# Mutating a minibinder against a Bradyrhizobium globin

The site on the globin from Bradyrhizobium archetypum posed a problem of mixed chemistry. Aromatic and aliphatic side chains lay alongside aspartates and glutamates, so a binder had to cover nonpolar surface while leaving the charged groups either solvated or paired. All structures and binding effects described here were computed, and none was measured.

Target sequence: MTASSNPIERSFELAAERCTDLTPLVYRRLFDMHPEARTMFRTEGSELVRGSMLALAIDALLDLAGERSGHFRLIGSEVYSHDAYGTPRKLFVAFFGIIAQTLRDVIEPDWSDDIDAAWRKLLGDIESLIAAQ

Starting minibinder, 86 residues: QFSFLIAGLDDDEIFDFPWGSHLVRGIELSVDRNEGRGKRVFKQPRKYYIKLLEVLREKAKEKAKEDEEWRELLEKVEKMLKRLKQ

Modelled complex:
Amino acid sequence: MTASSNPIERSFELAAERCTDLTPLVYRRLFDMHPEARTMFRTEGSELVRGSMLALAIDALLDLAGERSGHFRLIGSEVYSHDAYGTPRKLFVAFFGIIAQTLRDVIEPDWSDDIDAAWRKLLGDIESLIAAQ
Amino acid sequence: QFSFLIAGLDDDEIFDFPWGSHLVRGIELSVDRNEGRGKRVFKQPRKYYIKLLEVLREKAKEKAKEDEEWRELLEKVEKMLKRLKQ
């Protein structure tokens, strides 16, 4: 089987080998770093759907880091779909950084320089995509 | 149309359109990846997906009586539940 082609894909593949469920790790870090978000995610329905929504977010990230076939545009359109200012937009941007930090912790010591550089670039591209909106 | 965070929504909103269809798509992506139909980049225990789909199924049964979009969603949910429970 062919190994992953880019460092972003490789970081997720490594995490999948080391961690049976990324979802609670991502959301725990989100709430630790951004306590204001807890009130936005407190229902039973919100807990049930986190895994599915994270899967969609990862799909968009992989597209942005790869072919840019169209899925990544969901990141930009998400910002426009909300009227909220400040906290929701800032939280939305922070979410992708939270994913990166979570992956780094899960796959260390295999968080290589090329994975680090690719994630820094990807997060910068996301900020640019959101700002261009 | 999409929200990766579903921030600030109550349960009636979460399980309504368009989020109901996005939930199913997210599950399909994850299951397909676990079964080798895509990159092996994300896992979640299938029992959580089954619980989520059961909640969505009950909502869709009520709405599908008079709404074709809900009937189509119900069909997708039933197929995914059958797939996951085998």

In the starting model, binder F4 and L5 reached from an N-terminal loop into a hydrophobic region that included target L74, F92, F95 and F96. Binder helix 2 placed R33 against target D59, and helix 3 lay across target D21, L48 and V49. Each variant was made from the best design so far, called the parent sequence.

## L23E/Q44N

Given L23E/Q44N, the variant was expected to fall far short of the parent sequence in binding. Binder L23, in helix 2, had rested against target M53, while Q44, in helix 3, had only grazed target T20 and D21. The variant could not be placed reliably on the target, so its contacts were unknown. A carboxylate facing methionine was a plausible penalty, but its effect could not be separated from that of shortening Q44.

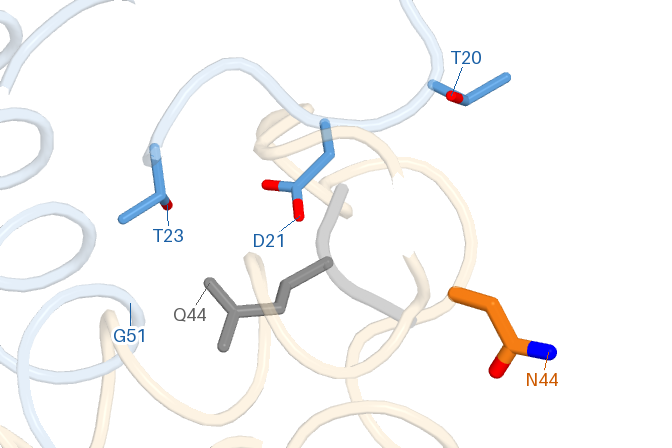
Q44N near target T20, D21, T23 and G51, with the variant laid onto the earlier pose, the old side chain in gray, the new one in orange and target residues in blue. The close-ups each come from a single predicted structure, whose polar contacts are dashed; the text goes by what most predictions agree on, which may be fewer bonds.

## F2D/G26Y

F2D/G26Y was predicted to leave the binder about as able to bind as before, and the parent sequence was retained. At binder loop position 2, aspartate gave up phenylalanine's packing with target L74 and only brushed Y85. In helix 2, tyrosine reached target L56 and L74, where glycine had scarcely met L56. One nonpolar contact may have replaced another, although the pose also shifted and hydrogen bonds changed elsewhere.

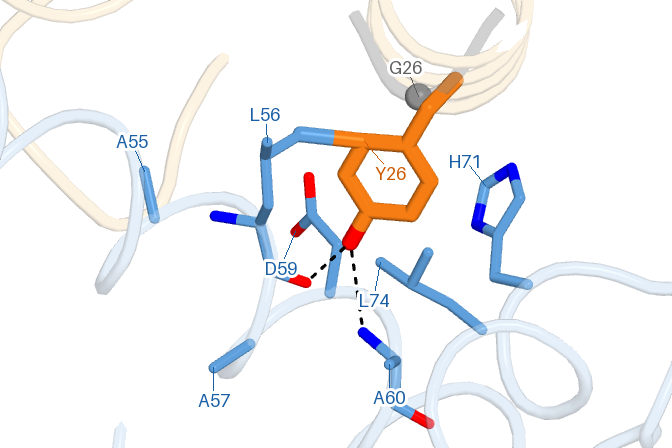
G26Y near target L56, D59, H71 and L74, with the old binder laid onto the new pose.

## P45N

With P45N in place, the binder was predicted to bind far better. Proline in binder helix 3 had lain against target D21, whereas asparagine met A55. Nearby, binder K39 gained contact with target E13, and R40 gained a backbone hydrogen bond to that glutamate and packing with target E17. Proline restricts the backbone and lacks an amide hydrogen, so its removal may have let this segment settle against the target. P45N was carried forward.

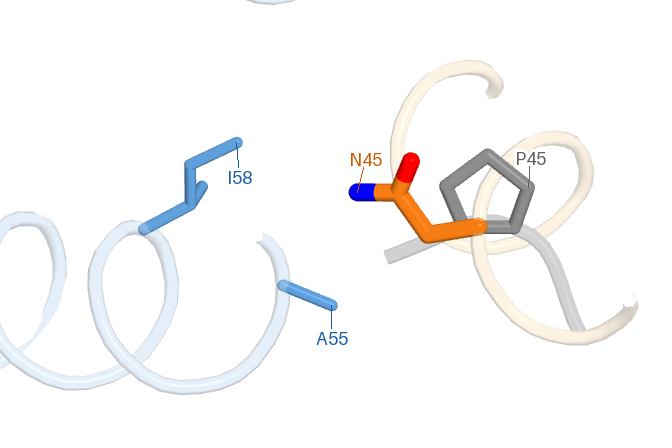
P45N beside target A55 and I58, with the old binder laid onto the new pose.

## A7P/G26E

The binder with A7P/G26E was computed to be a hit comparable to the parent sequence, and the pair was not adopted. Loop residue A7 had packed against target M40 and F41, but proline found no lasting partner. Binder E26 made a backbone hydrogen bond to target H71, where glycine had only skimmed L56. Elsewhere, binder E13 gained a salt bridge to target R42 and binder D11 lost hydrogen bonds, suggesting a balance of gains and losses.

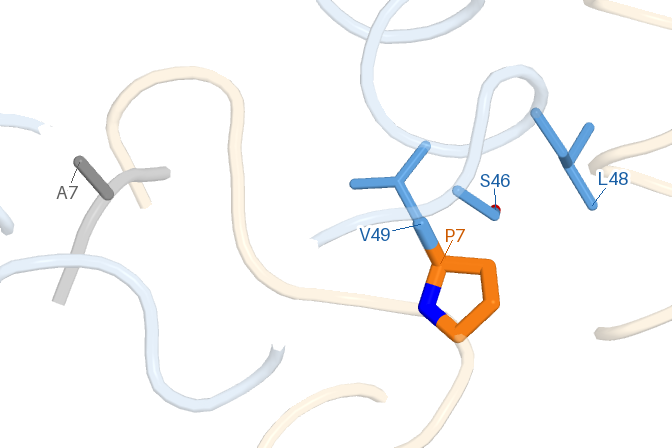
A7P with target S46, L48 and V49, with the old binder laid onto the new pose.

## A7P

When the binder took on A7P alone, its predicted engagement was impaired. Alanine's packing with target M40 and F41 dwindled to a glancing contact, the pose shifted, and binder F2 left target L74. Proline probably constrained the loop unfavorably. The comparison with A7P/G26E suggested that G26E had offset this cost.

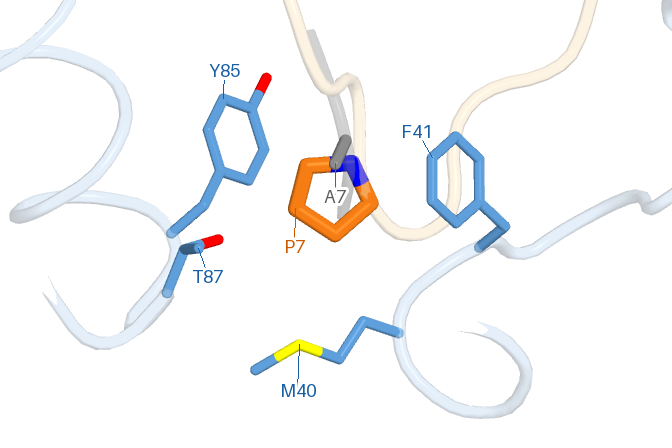
A7P beside target M40, F41, Y85 and T87.

## G8E

The G8E variant was dropped, as it was predicted to bind worse. Glycine in the binder loop had made only faint contact with target M40. Glutamate added a backbone hydrogen bond to target R42 and leaned on Y85, but binder A7 lost target M40 and binder D11 lost its hydrogen bonds to target T43 and G45. Accommodating a side chain may have disturbed the loop more than the new contacts repaid.

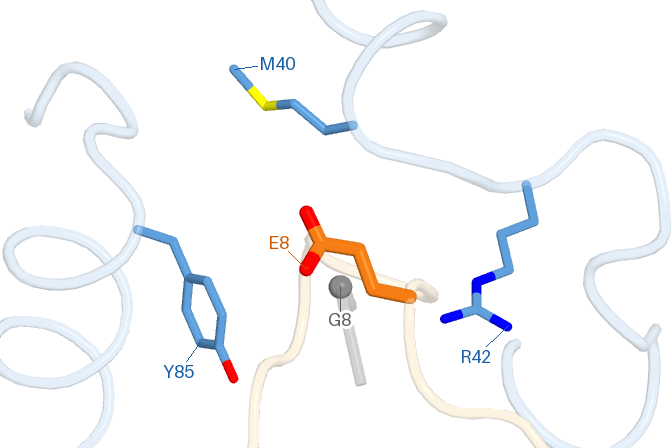
G8E near target M40, R42 and Y85, with the old binder laid onto the new pose.

## S30H

Given S30H, binding was expected to fall well below that of the parent sequence. Serine in binder helix 2 had hydrogen-bonded to target D59. Histidine kept that bond and added packing, so the local contacts did not explain the large decline. The bulkier ring may have displaced the binder, since its A7 lost target F41 and its W19 lost a hydrogen bond to target Y85.

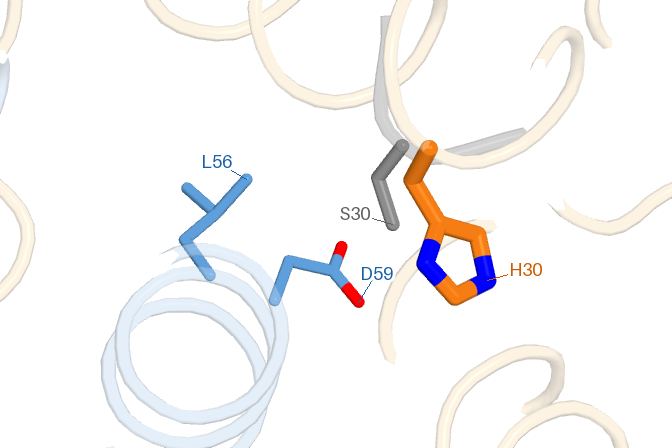
S30H beside target L56 and D59.

## Q1E/K39E

Q1E/K39E was modelled as leaving the binder much less able to bind. Binder Q1 had hardly reached target S77, whereas K39, in the loop before helix 3, had formed a salt bridge with target E9 and packed against target E13. Neither new glutamate held a steady contact. Repulsion at position 39 was a reasonable explanation, but neither mutation was tested alone, and binder F4 also lost target I75 and F96.

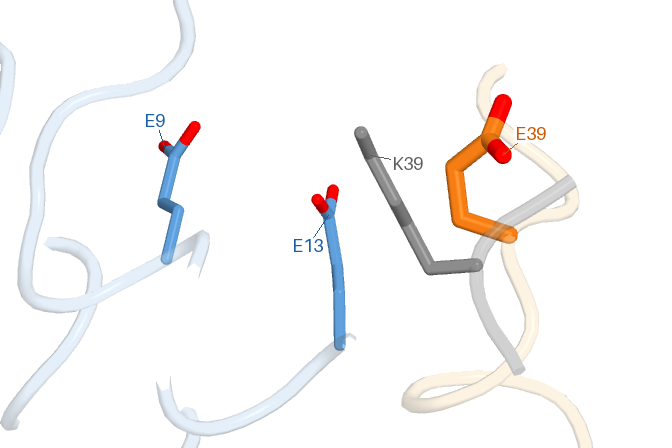
K39E near target E9 and E13.

## Q44E

With Q44E in place, predicted binding was far worse. In the parent sequence, now containing N45, binder Q44 packed against target A16 and T20 and hydrogen-bonded to the backbone of A16 and C19. Glutamate kept only a light touch on T20. Unlike glutamine, its charged side chain cannot donate hydrogen bonds to backbone carbonyls, and it may also have been repelled by target D21.

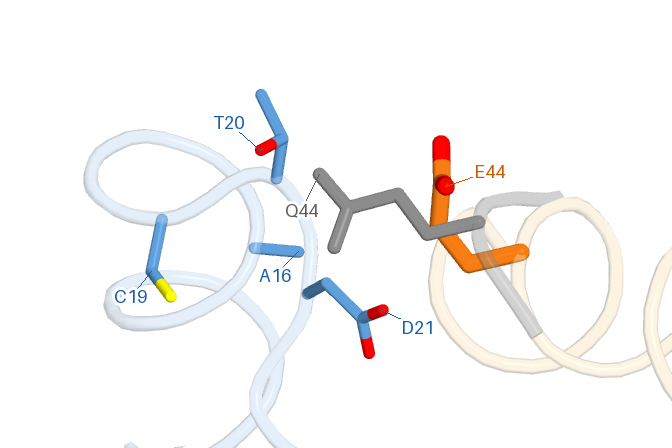
Q44E beside target A16, C19, T20 and D21.

## G26E/Q44M

The binder with G26E/Q44M was computed to be a stronger hit than the parent sequence. In helix 2, E26 packed against target L56 and L74, where glycine had offered almost nothing. In helix 3, M44 traded glutamine's hydrogen bonds for broader packing across target A16, C19, T20, D21 and L22. Binder R40 also gained a salt bridge with target E17, although the N-terminal loop lost some contacts. Both mutations plausibly improved the fit, and neither could take sole credit. Both joined P45N in the parent sequence.

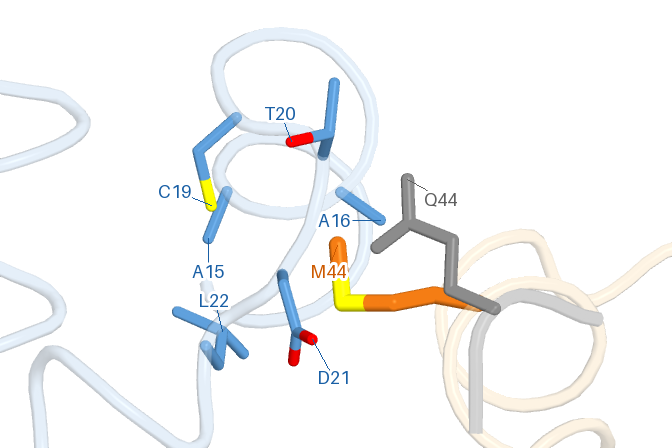
Q44M among target A15, A16, C19, T20, D21 and L22.

## N34Y

When the binder took on N34Y, its modelled engagement weakened. Asparagine in helix 2 had hydrogen-bonded to target D59, while tyrosine lay against L62 instead. Binder R33 also lost its salt bridge to D59. The new nonpolar contact apparently did not compensate for depriving this aspartate of polar partners.

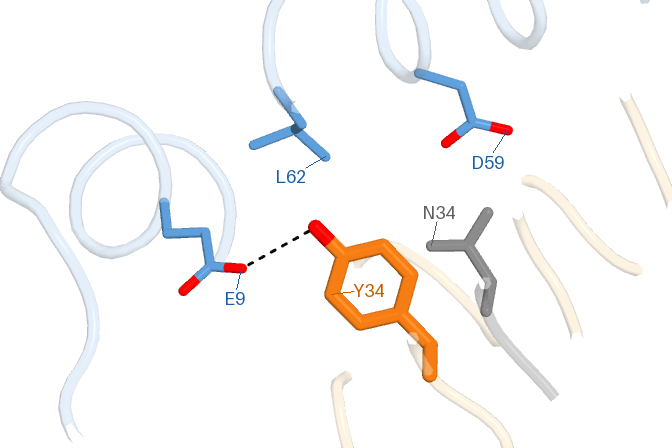
N34Y near target E9, D59 and L62.

## G8R

The G8R variant was set aside for weaker predicted binding. In this parent sequence, binder G8 and target M40 shared a hydrogen bond between their backbones. Arginine lost it and merely brushed target M40 and Y85. Since side chains of opposite charge had both fared worse, the loop probably benefited from glycine's small size or conformational freedom.

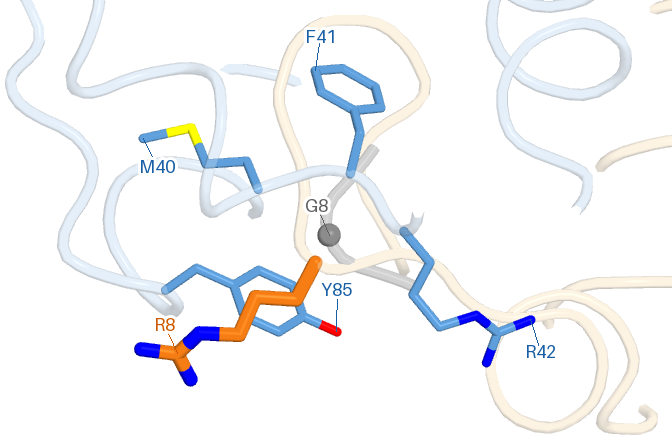
G8R beside target M40, F41, R42 and Y85.

## W19R

Given W19R, the variant was expected to trail the parent sequence in binding. Tryptophan in binder helix 2 had covered target M53, and arginine made no persistent contact. A broad aromatic face suits methionine's sulfur and aliphatic chain, whereas the charged guanidinium group probably favored solvent.

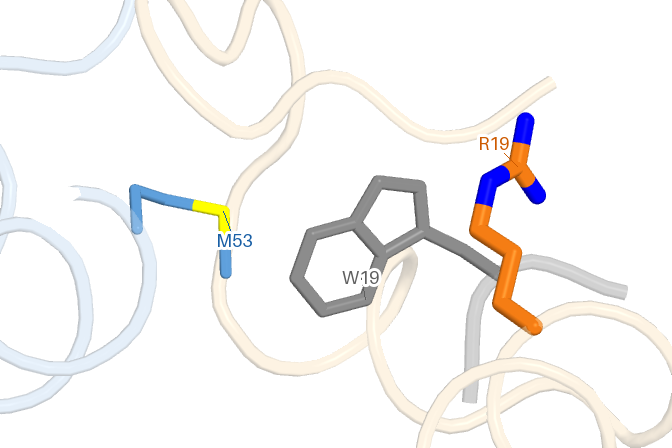
W19R beside target M53.

## M44I

M44I was predicted to leave the binder far less able to bind. Isoleucine in helix 3 retained target A16, T20 and L22 but no longer reached C19 or D21. Binder R40 also lost its backbone hydrogen bond to target E13 and its packing with E17. Hydrophobicity alone appeared insufficient, perhaps because a shorter, beta-branched side chain could not follow the surface as methionine did.

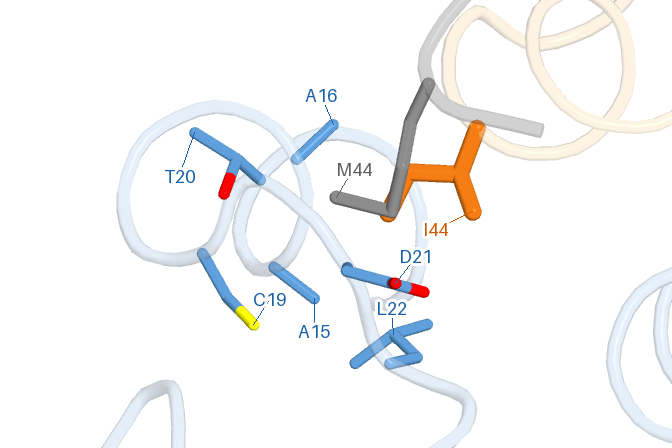
M44I among target A16, C19, T20, D21 and L22.

## M44D

With M44D in place, the binder was computed to bind far worse. Methionine's broad packing shrank to a marginal contact with target T20, and binder R40 and V41 lost their backbone hydrogen bonds to target E13. As with Q44E, a carboxylate seemed poorly suited to a partly nonpolar patch beside target D21.

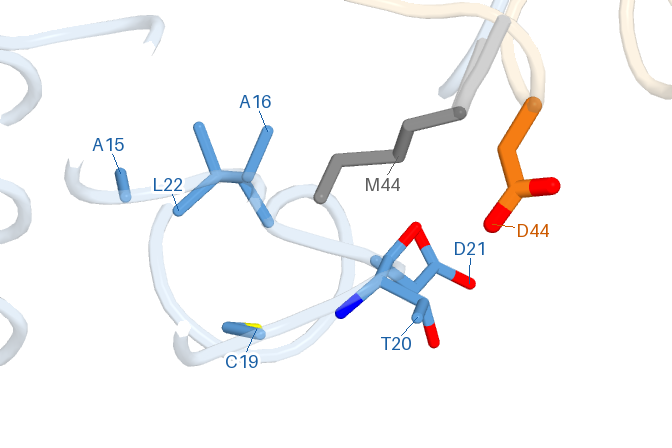
M44D among target A16, C19, T20, D21 and L22.

## N34D/N45D

The binder with N34D/N45D was predicted to be a much weaker hit than the parent sequence. Binder N34 had hydrogen-bonded to target D59, and N45 had rested on target A55. No trustworthy pose emerged for the variant. The aspartates preserved size but replaced hydrogen-bond donors with negative charge. Repulsion from D59 or burial of charge against A55 could have contributed, but the two were not separated.

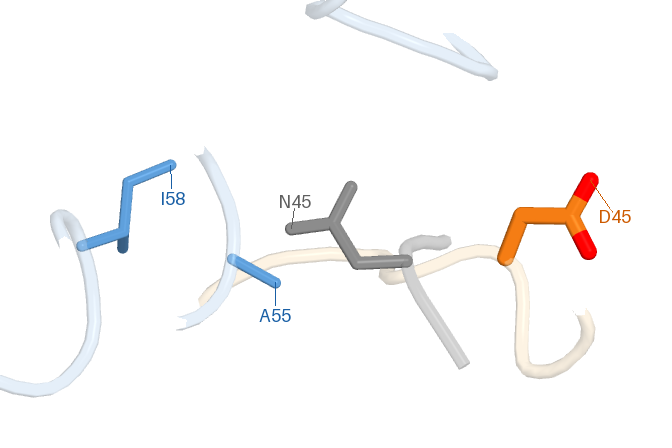
N45D beside target A55 and I58.

## R40M

When the binder took on R40M, its predicted engagement was reduced. Methionine in helix 3 kept the backbone hydrogen bond to target E13 and packed against target A16 and E17, but could not reproduce arginine's salt bridge with E17. The positive charge therefore seemed to supply something that packing did not.

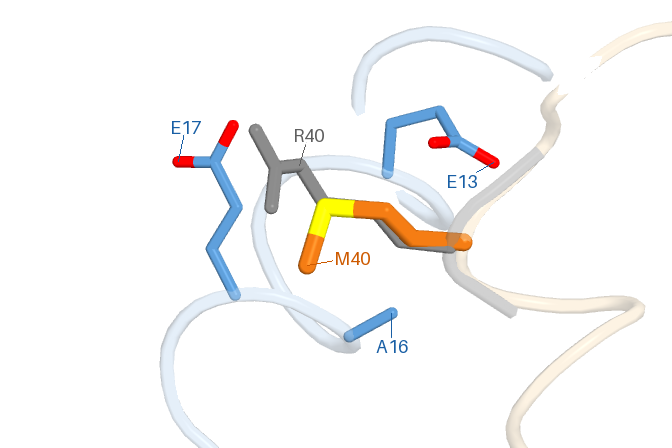
R40M near target E13, A16 and E17.

## The resulting design

The best design carried G26E/Q44M/N45 in place of the starting G26, Q44 and P45, and was predicted to bind far better than the starting minibinder, with a confidently modelled interface.

Final sequence: QFSFLIAGLDDDEIFDFPWGSHLVREIELSVDRNEGRGKRVFKMNRKYYIKLLEVLREKAKEKAKEDEEWRELLEKVEKMLKRLKQ

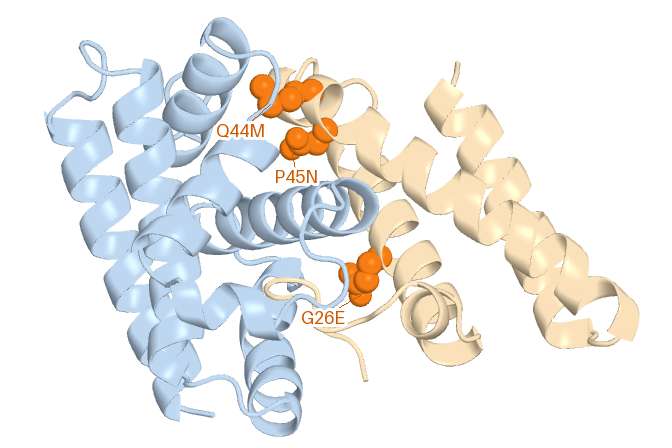
The whole final complex, with the target in pale blue, the binder in pale orange and the side chains changed by G26E/Q44M/P45N as orange spheres.

## What the predictions favored

In binder helix 3, the predictions favored asparagine over proline at position 45, the only improvement traced to a single mutation. At position 44 they favored a long, unbranched, uncharged side chain against target A16 and C19 through L22. Methionine and glutamine were both accommodated, while isoleucine and the acids fared much worse. Arginine was preferred to methionine at position 40, opposite target E17.

In binder helix 2, the favored arrangement surrounded target D59 with hydrogen-bond donors: small S30, cationic R33 and neutral N34. Bulky rings at positions 30 and 34 lowered predicted binding. Aromatic W19 suited target M53, and E26 reached target L56 and L74, although its benefit was inferred only from paired mutations.

In the N-terminal loop, binder F4, L5 and I6 supplied hydrophobic packing but were never mutated. Glycine was preferred at position 8 and alanine over proline at position 7. Overall, the predictions argued against constraining this loop, placing negative charge beside the target's acidic residues, or giving up a polar partner of target E17 or D59 for extra packing.